Changing a minibinder against an Mrr domain protein

The target is a bacterial protein containing a type IV restriction endonuclease Mrr domain, and the sequence used here may be just one domain of it.

Target sequence: MRIPMLTENDVIKFVCKQLEKEGFEISQQLNTSQVGIDIIAQSKSGSQCYVEAKGATSSKFWSSRFEKGFSKSQVKTHIGVALVAAFKVKDTYPEHESIIAIPNNDSHRQMVQSMRGPIKASGIKVWLISNDGRVDKFI

Starting binder, a helical protein of 64 residues: QSSEEEELEEFVEPVRWLAKRLKVSEERRREIEEIIEKARKGDEEAIDKLFDIMVELMAELAKQ

Folding the sequences together gives this model.
Amino acid sequence: MRIPMLTENDVIKFVCKQLEKEGFEISQQLNTSQVGIDIIAQSKSGSQCYVEAKGATSSKFWSSRFEKGFSKSQVKTHIGVALVAAFKVKDTYPEHESIIAIPNNDSHRQMVQSMRGPIKASGIKVWLISNDGRVDKFI
Amino acid sequence: QSSEEEELEEFVEPVRWLAKRLKVSEERRREIEEIIEKARKGDEEAIDKLFDIMVELMAELAKQ
């Protein structure tokens, strides 16, 4: 039996649940066919949180490869796009939280860990999302 | 056009955005464009270099 891969929509749902548990109200929750910031939420104090989500289901990777590991280049482009999207938020709204939410797996974890310093310096937070919905606030 | 070309172009735009936002020198901009062209030809080392440049530019902008 194959373990289900997190889709981007799965990640979005888990992040929204975590934010609501922390007292945030979700004001925007986009699906994968919509353009824009995936999740926008506000705390009762008015603090705003912006989340860019990525799933583990790159269809190109699954359809074009045998059961070999992820390409480093594919992980880099995947994460690079998310990081710059999160940075654009921080560049525009330096007082708001900017988060990327990505699957909790070895390839994604190792990639962001290798650049932890620059990510922190940019003011971006990284959440790792497990298949069971557990959120690890990794950076 | 393959899905891989679309994925690469999604990554190229962020790098160009950072370079423009930082107003990098014309020499640096040309270097970045040369690396982009190598990446379009499937050079994985060039993709690695683009990622490193992205991280460097992000860190540099964060200091401002």

The site is mostly helical. Its center is a nonpolar stretch formed by target G80, V81, L83, V84 and F87, with polar S73, K76 and T77 toward one end and charged K88 and D91 toward the other. Target M111, M115, P118, A121 and S122 run alongside. The binder meets this surface with its first and third helices.

All structures and binding outcomes here are computed, and none rests on a measurement of affinity. Each trial changes the parent, meaning the best design so far, and is compared with it.

Trial 1 makes A59T, and predicted affinity increases. Binder position 59 lies in helix 3, where alanine only grazes target P118. Threonine does the same. Its branched side chain could fit a little more snugly beside the proline ring, but the contacts show no clear reason for the gain. A59T is carried forward.

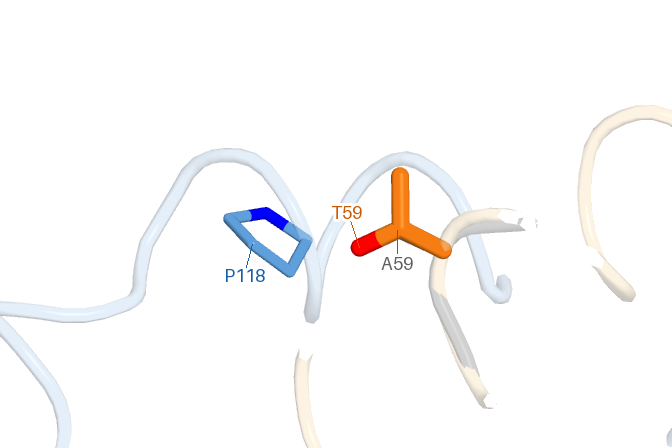
A59T beside target P118, with the old side chain in gray, the new one in orange and target residues in blue. Throughout, dashed lines are the polar contacts of just the one model drawn; only those that persist from model to model count as bonds in the text.

Trial 2, F51Y, is computed to be unfavorable. In helix 3, binder F51 rests against target K76, M111 and M115. Tyrosine keeps these neighbors and adds a hydrogen bond to the backbone of M111, while binder E44 gains one to target S73. In this parent, the new bonds may not repay the cost of taking a hydroxyl out of water. The parent keeps F51.

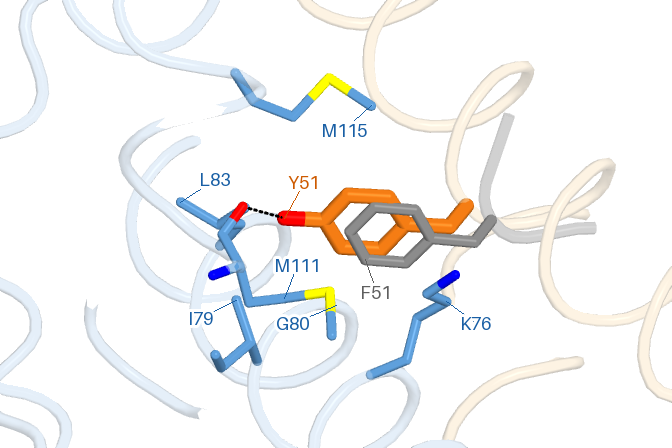
F51Y with target K76, M111, M115 and nearby residues.

In trial 3, I47V+L61A improves predicted binding. Both changes shorten nonpolar side chains in helix 3. Valine at 47 brushes target S73 and T77 as isoleucine did, and alanine at 61 still touches target F87. The extra bulk appears dispensable, although the unchanged contacts neither explain the gain nor show which change is responsible. Both enter the parent.

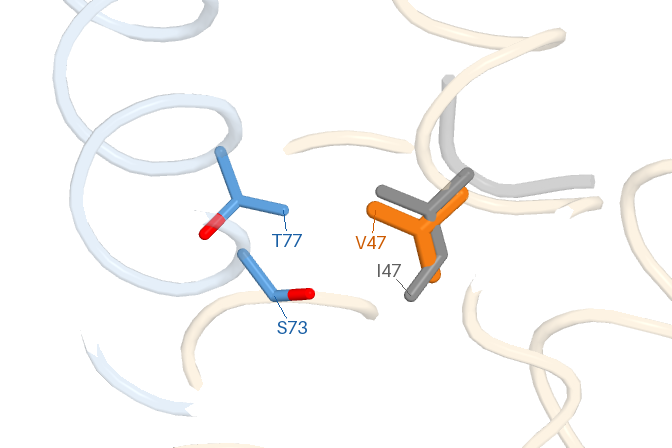
I47V near target S73 and T77.

Trial 4 combines F11L+F51Y, and predicted affinity decreases sharply. Binder F11, in helix 1, lies across target T77, G80 and V81. Glycine has no side chain, so it leaves room for a flat ring to settle close to the target helix. Leucine no longer reaches V81, while Y51 keeps the neighbors F51 had. Binder E7 gains a hydrogen bond to target H78, which does not rescue the design. Poorer coverage at 11 plausibly adds to the penalty already seen for F51Y, and the pair is dropped.

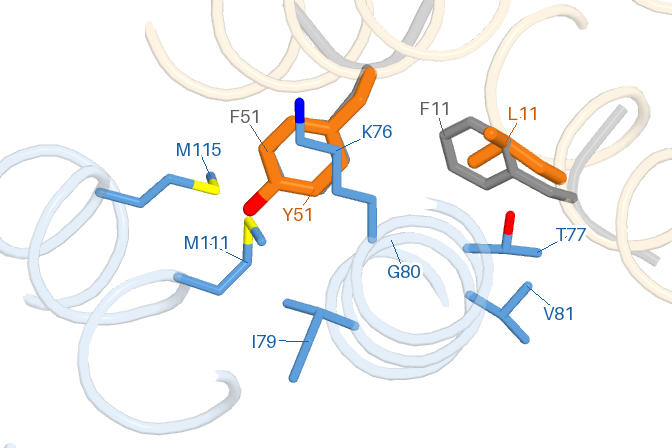
F11L and F51Y with target K76, T77, G80, V81, M111 and M115.

With E6A+P14Y+A62F, trial 5 comes out behind in the prediction. In helix 1, alanine at 6 gives up a salt bridge to target K60, and tyrosine at 14 extends the proline's contact with V84 to V81 and A85. In helix 3, phenylalanine at 62 touches only A121, as alanine did. Binder E7 gains interactions, including a salt bridge to target K54, but binder L18 leaves V84 and M58 leaves L83. The bulky rings may disturb the central packing, though their effect cannot be separated from that of E6A. None is kept.

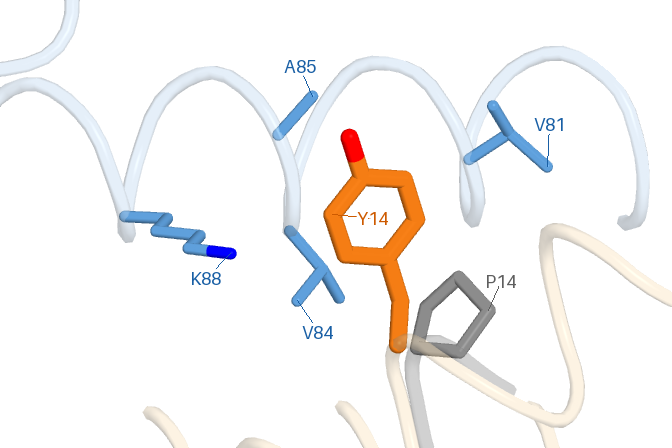
P14Y with target V81, V84, A85 and K88.

Trial 6 makes F11K, which is expected to reduce affinity greatly. Lysine retains contact with target T77 but loses G80 and V81. A flexible chain with a charged tip is a poor substitute for a ring on this uncharged patch. Because the change is made alone, it shows directly how much the prediction depends on position 11. F11 stays.

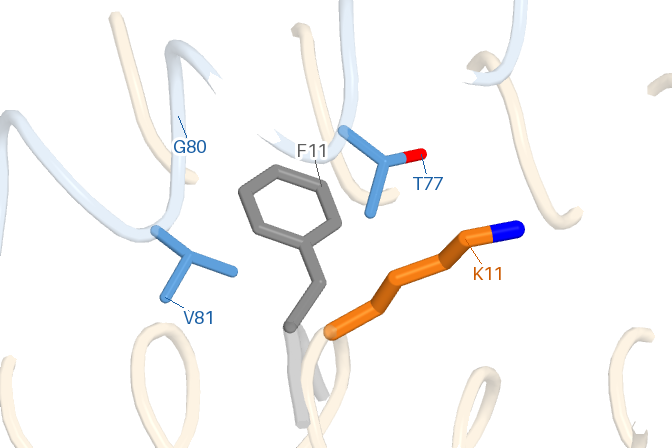
F11K with target T77, G80 and V81.

For E6K+F51Y+M58Q in trial 7, predicted binding is strongly reduced. Lysine at 6 loses the salt bridge to target K60, and Y51 again sits against K76, M111 and M115. In helix 3, glutamine at 58 keeps methionine's contact with target L83 and also reaches F87, but it brings a polar amide into nonpolar surroundings. Any of these changes could contribute to the loss, and all are discarded.

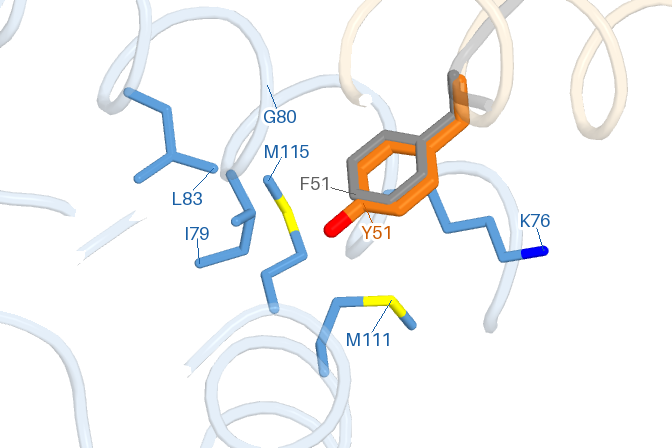
F51Y with target K76, M111, M115 and their neighbors.

Trial 8 tests E10R, and predicted affinity decreases. In helix 1, glutamate at 10 makes only glancing contact with target V81, whereas arginine lies against it more fully. The charge is also reversed near target K54 and K60, so repulsion may outweigh the added contact. The parent retains E10.

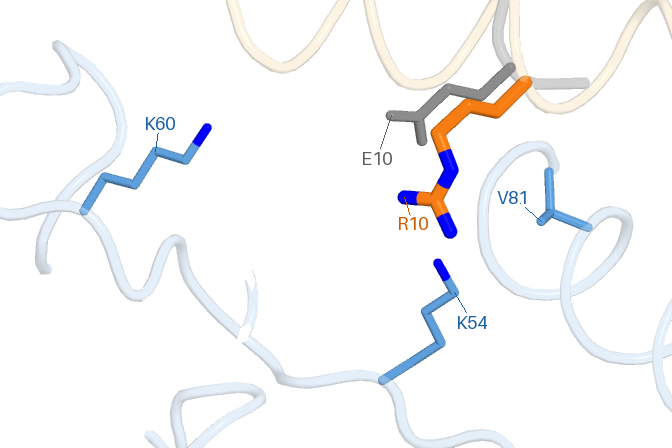
E10R with target K54, K60 and V81.

After F51W in trial 9, predicted binding is essentially unchanged. Tryptophan keeps target K76, M111 and M115 and reaches I79 as well, while binder M54 and M58 both gain contact with M115. There seems to be room for a larger ring here, but filling it brings no computed advantage. The change is not adopted.

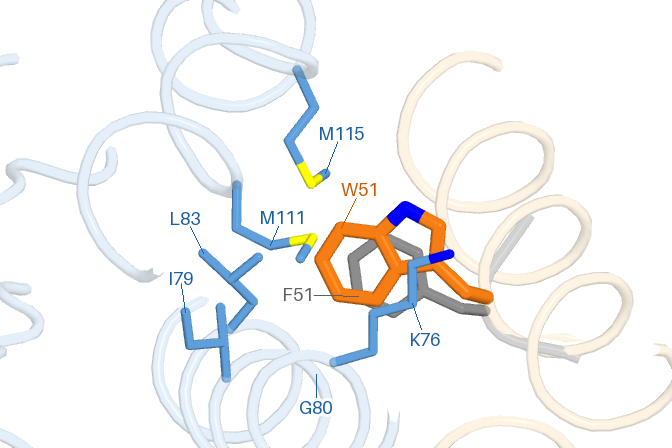
F51W with target K76, I79, M111 and M115.

Trial 10, E7N+M54R, falls far behind in the prediction. In the parent, E7 of helix 1 skims target Q74 and T77, and M54 of helix 3 rests on V84. The variant cannot be placed reliably on the target, so its contacts are unknown. Forcing a charged arginine into the nonpolar center is the likelier cause, though E7N may contribute. Neither is carried forward.

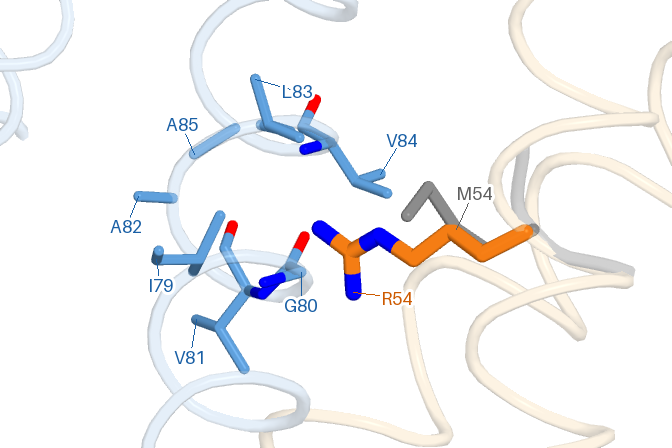
M54R, with the variant laid onto the parent's pose, near target G80, L83 and V84.

Trial 11 makes M58Y, which is expected to enhance affinity. Methionine in this helix 3 position touched target L83. Tyrosine keeps L83, reaches F87, M115, P118 and S122, and forms a hydrogen bond with S122. The fit appears to suit both parts of the side chain, with nonpolar walls for the ring and a partner for the hydroxyl. Elsewhere, binder W17, R21 and A62 gain contact with target V84, D91 and P118, respectively. Binder D48 loses its salt bridge to K76 and F51 loses M115, evidently an affordable trade. M58Y joins the parent.

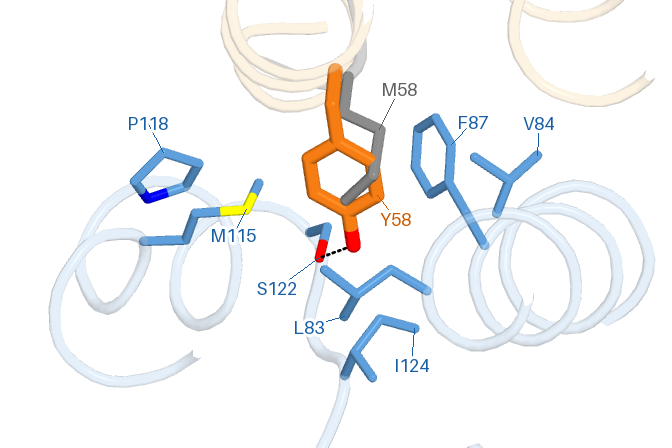
M58Y with target L83, F87, M115, P118 and S122.

Trial 12 makes W17E, and the change is computed to be highly unfavorable. From helix 1, the tryptophan covers target V84, F87, K88 and D91. Glutamate replaces all of this with a salt bridge to K88, while binder E13 loses its own bridge to that lysine and R21 lies less closely against D91. Salt bridges gained from binder E4 to target R65 and from D48 to K76 do not compensate. Exposed ion pairs compete with water and probably cannot replace the surface a large ring buries. W17 remains.

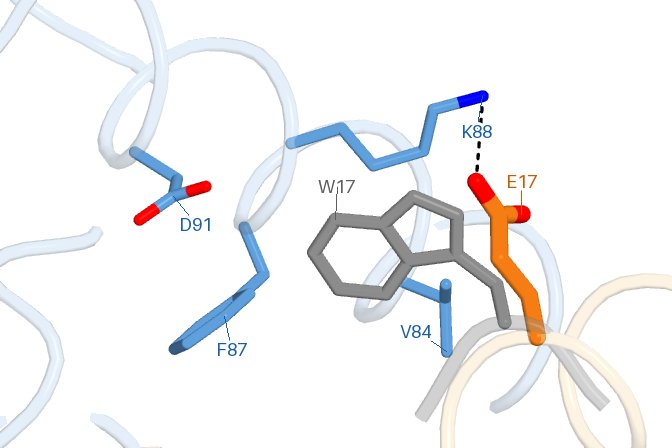
W17E with target V84, F87, K88 and D91.

In trial 13, P14L+K20D+F51Y comes out ahead in the prediction. In helix 1, leucine at 14 keeps the proline's contacts with target V81 and V84 and adds A85. Leucine also suits a helix better, since proline cannot donate a backbone hydrogen bond. Position 20, in the same helix, has no lasting target contact as either residue, and Y51 touches K76 and M111 just as F51 did. Binder E4 gains a hydrogen bond to target Q74, E10 settles against V81 and D48 regains K76, while E13 loses K88.

P14L is an appealing explanation, but no variant isolates it. F51Y was unfavorable alone in an earlier parent, so it may be tolerated here rather than helpful. All three changes are carried forward.

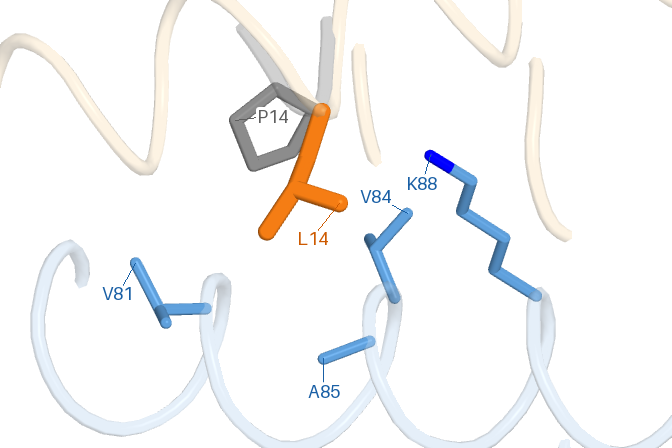
P14L with target V81, V84, A85 and K88.

Trial 14, E13D, leaves predicted affinity about the same. In this parent, position 13 of helix 1 has no persistent contact with the target, and aspartate makes none either. Shortening the side chain while keeping its charge gives the interface little to respond to. E13 is retained.

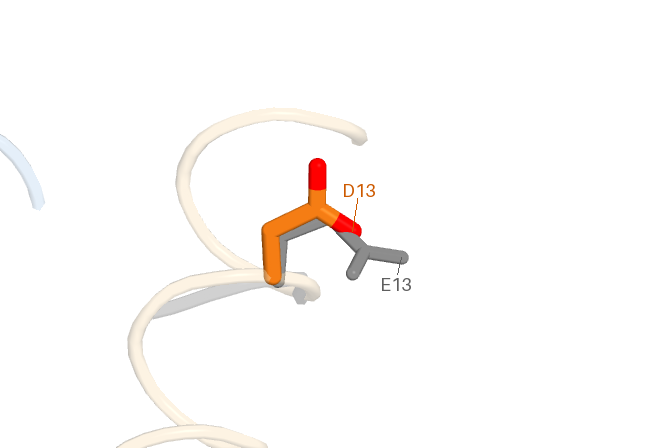
E13D, with no target residue close enough to be drawn.

With D43S+K63S in trial 15, predicted binding is again about unchanged. Binder position 43 is in a loop and 63 is at the end of helix 3. Neither engages the target before or after, and removing opposite charges preserves the net charge. The parent stays as it is.

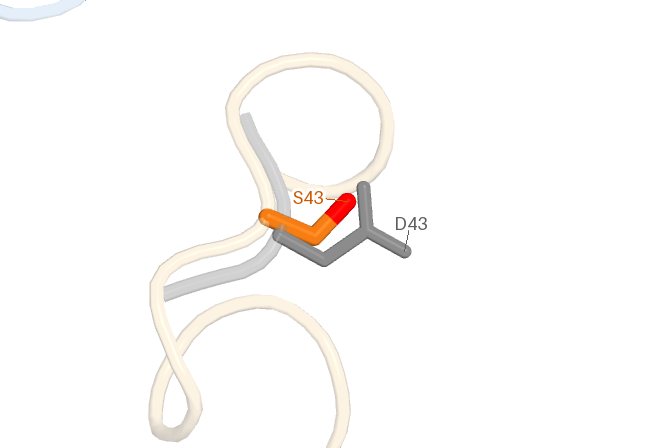
D43S, with no target residue near enough to be shown.

Trial 16 makes F11M, and predicted affinity decreases. Methionine only brushes target V81, where phenylalanine covered T77, G80 and V81. Binder Y51 and M54 pick up some of the vacated surface, but W17 loses V84, Y58 loses L83 and the salt bridge from D48 to K76 breaks. Nonpolar character alone seems insufficient, which suggests that the ring's broad, rigid shape matters. F11 is kept.

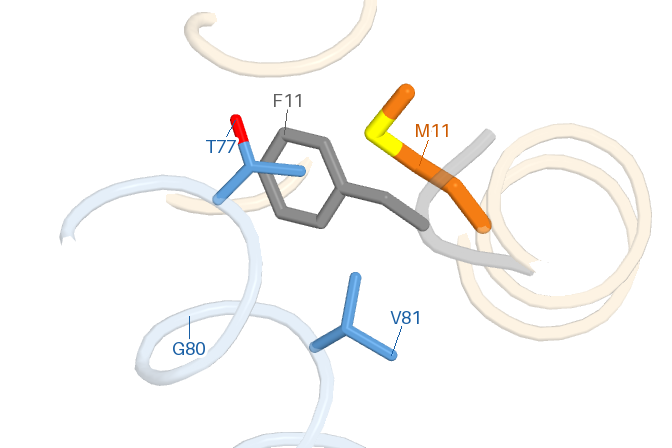
F11M with target T77, G80 and V81.

Trial 17, E7K+Y51G+A62Q, is computed to be unfavorable. Lysine at 7 leaves target T77 and H78 for light contact with T32 and S59. Glycine at 51 gives up K76 and M111 and merely grazes T77, while glutamine at 62 trades A121 for F87 and P118 and keeps S122. The binder shifts, gaining contacts with target F61 and S63 but pulling F11 off G80 and E4 away from Q74. Removing the ring at 51 and putting flexible glycine in a helix could unsettle the pose, although the charge reversal and the larger residue at 62 may share the blame. These changes are dropped.

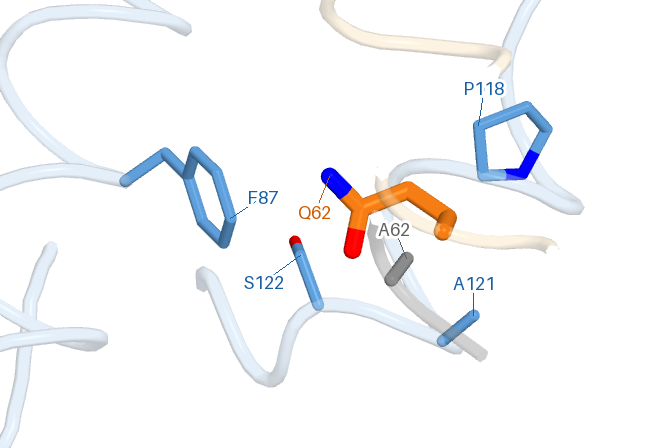
A62Q with target F87, P118, A121 and S122.

The best design overall is the one from trial 13. It carries P14L+K20D+I47V+F51Y+M58Y+A59T+L61A, its predicted binding is far better than that of the start, and its interface is modelled with confidence.

Final binder: QSSEEEELEEFVELVRWLADRLKVSEERRREIEEIIEKARKGDEEAVDKLYDIMVELYTEAAKQ

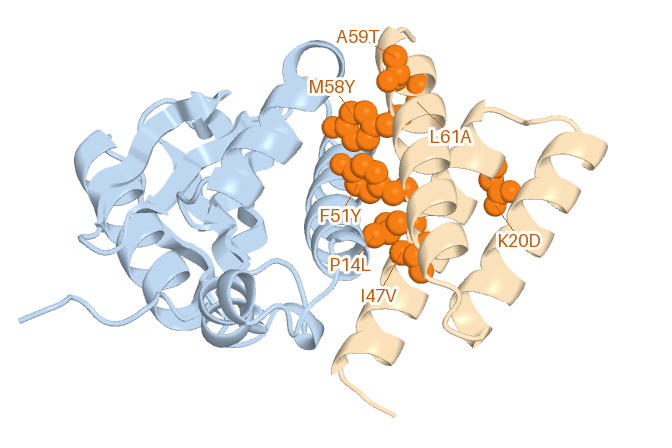
The whole final complex, with the target in pale blue, the binder in pale orange and side chains that differ from the start as orange spheres.

The predictions favor a binder that covers the target's nonpolar center with well-fitted rings. The clearest cases are phenylalanine at binder position 11 over target T77, G80 and V81, tryptophan at 17 against V84, K88 and D91, and tyrosine at 58 among L83, F87, M115 and P118, hydrogen bonded to S122. Position 51 takes an aromatic residue beside target K76 and M111, with no demonstrated advantage over phenylalanine. Nonpolar binder L14, L18, M54 and V55 fill in around these rings, and small residues suffice at 47, 59, 61 and 62, with threonine preferred to alanine at 59.

The favored design places its charged interactions at the rim, pairing binder R21 with target D91, D48 with K76 and E4 with Q74, while positions 13, 43 and 63 tolerate the changes tried. The predictions argue against giving up the rings at 11 and 17, against arginine at 10 and, less directly, against charged or amide side chains at 54 and 58. Added contacts or salt bridges do not by themselves improve predicted affinity, least of all when the center loses its cover.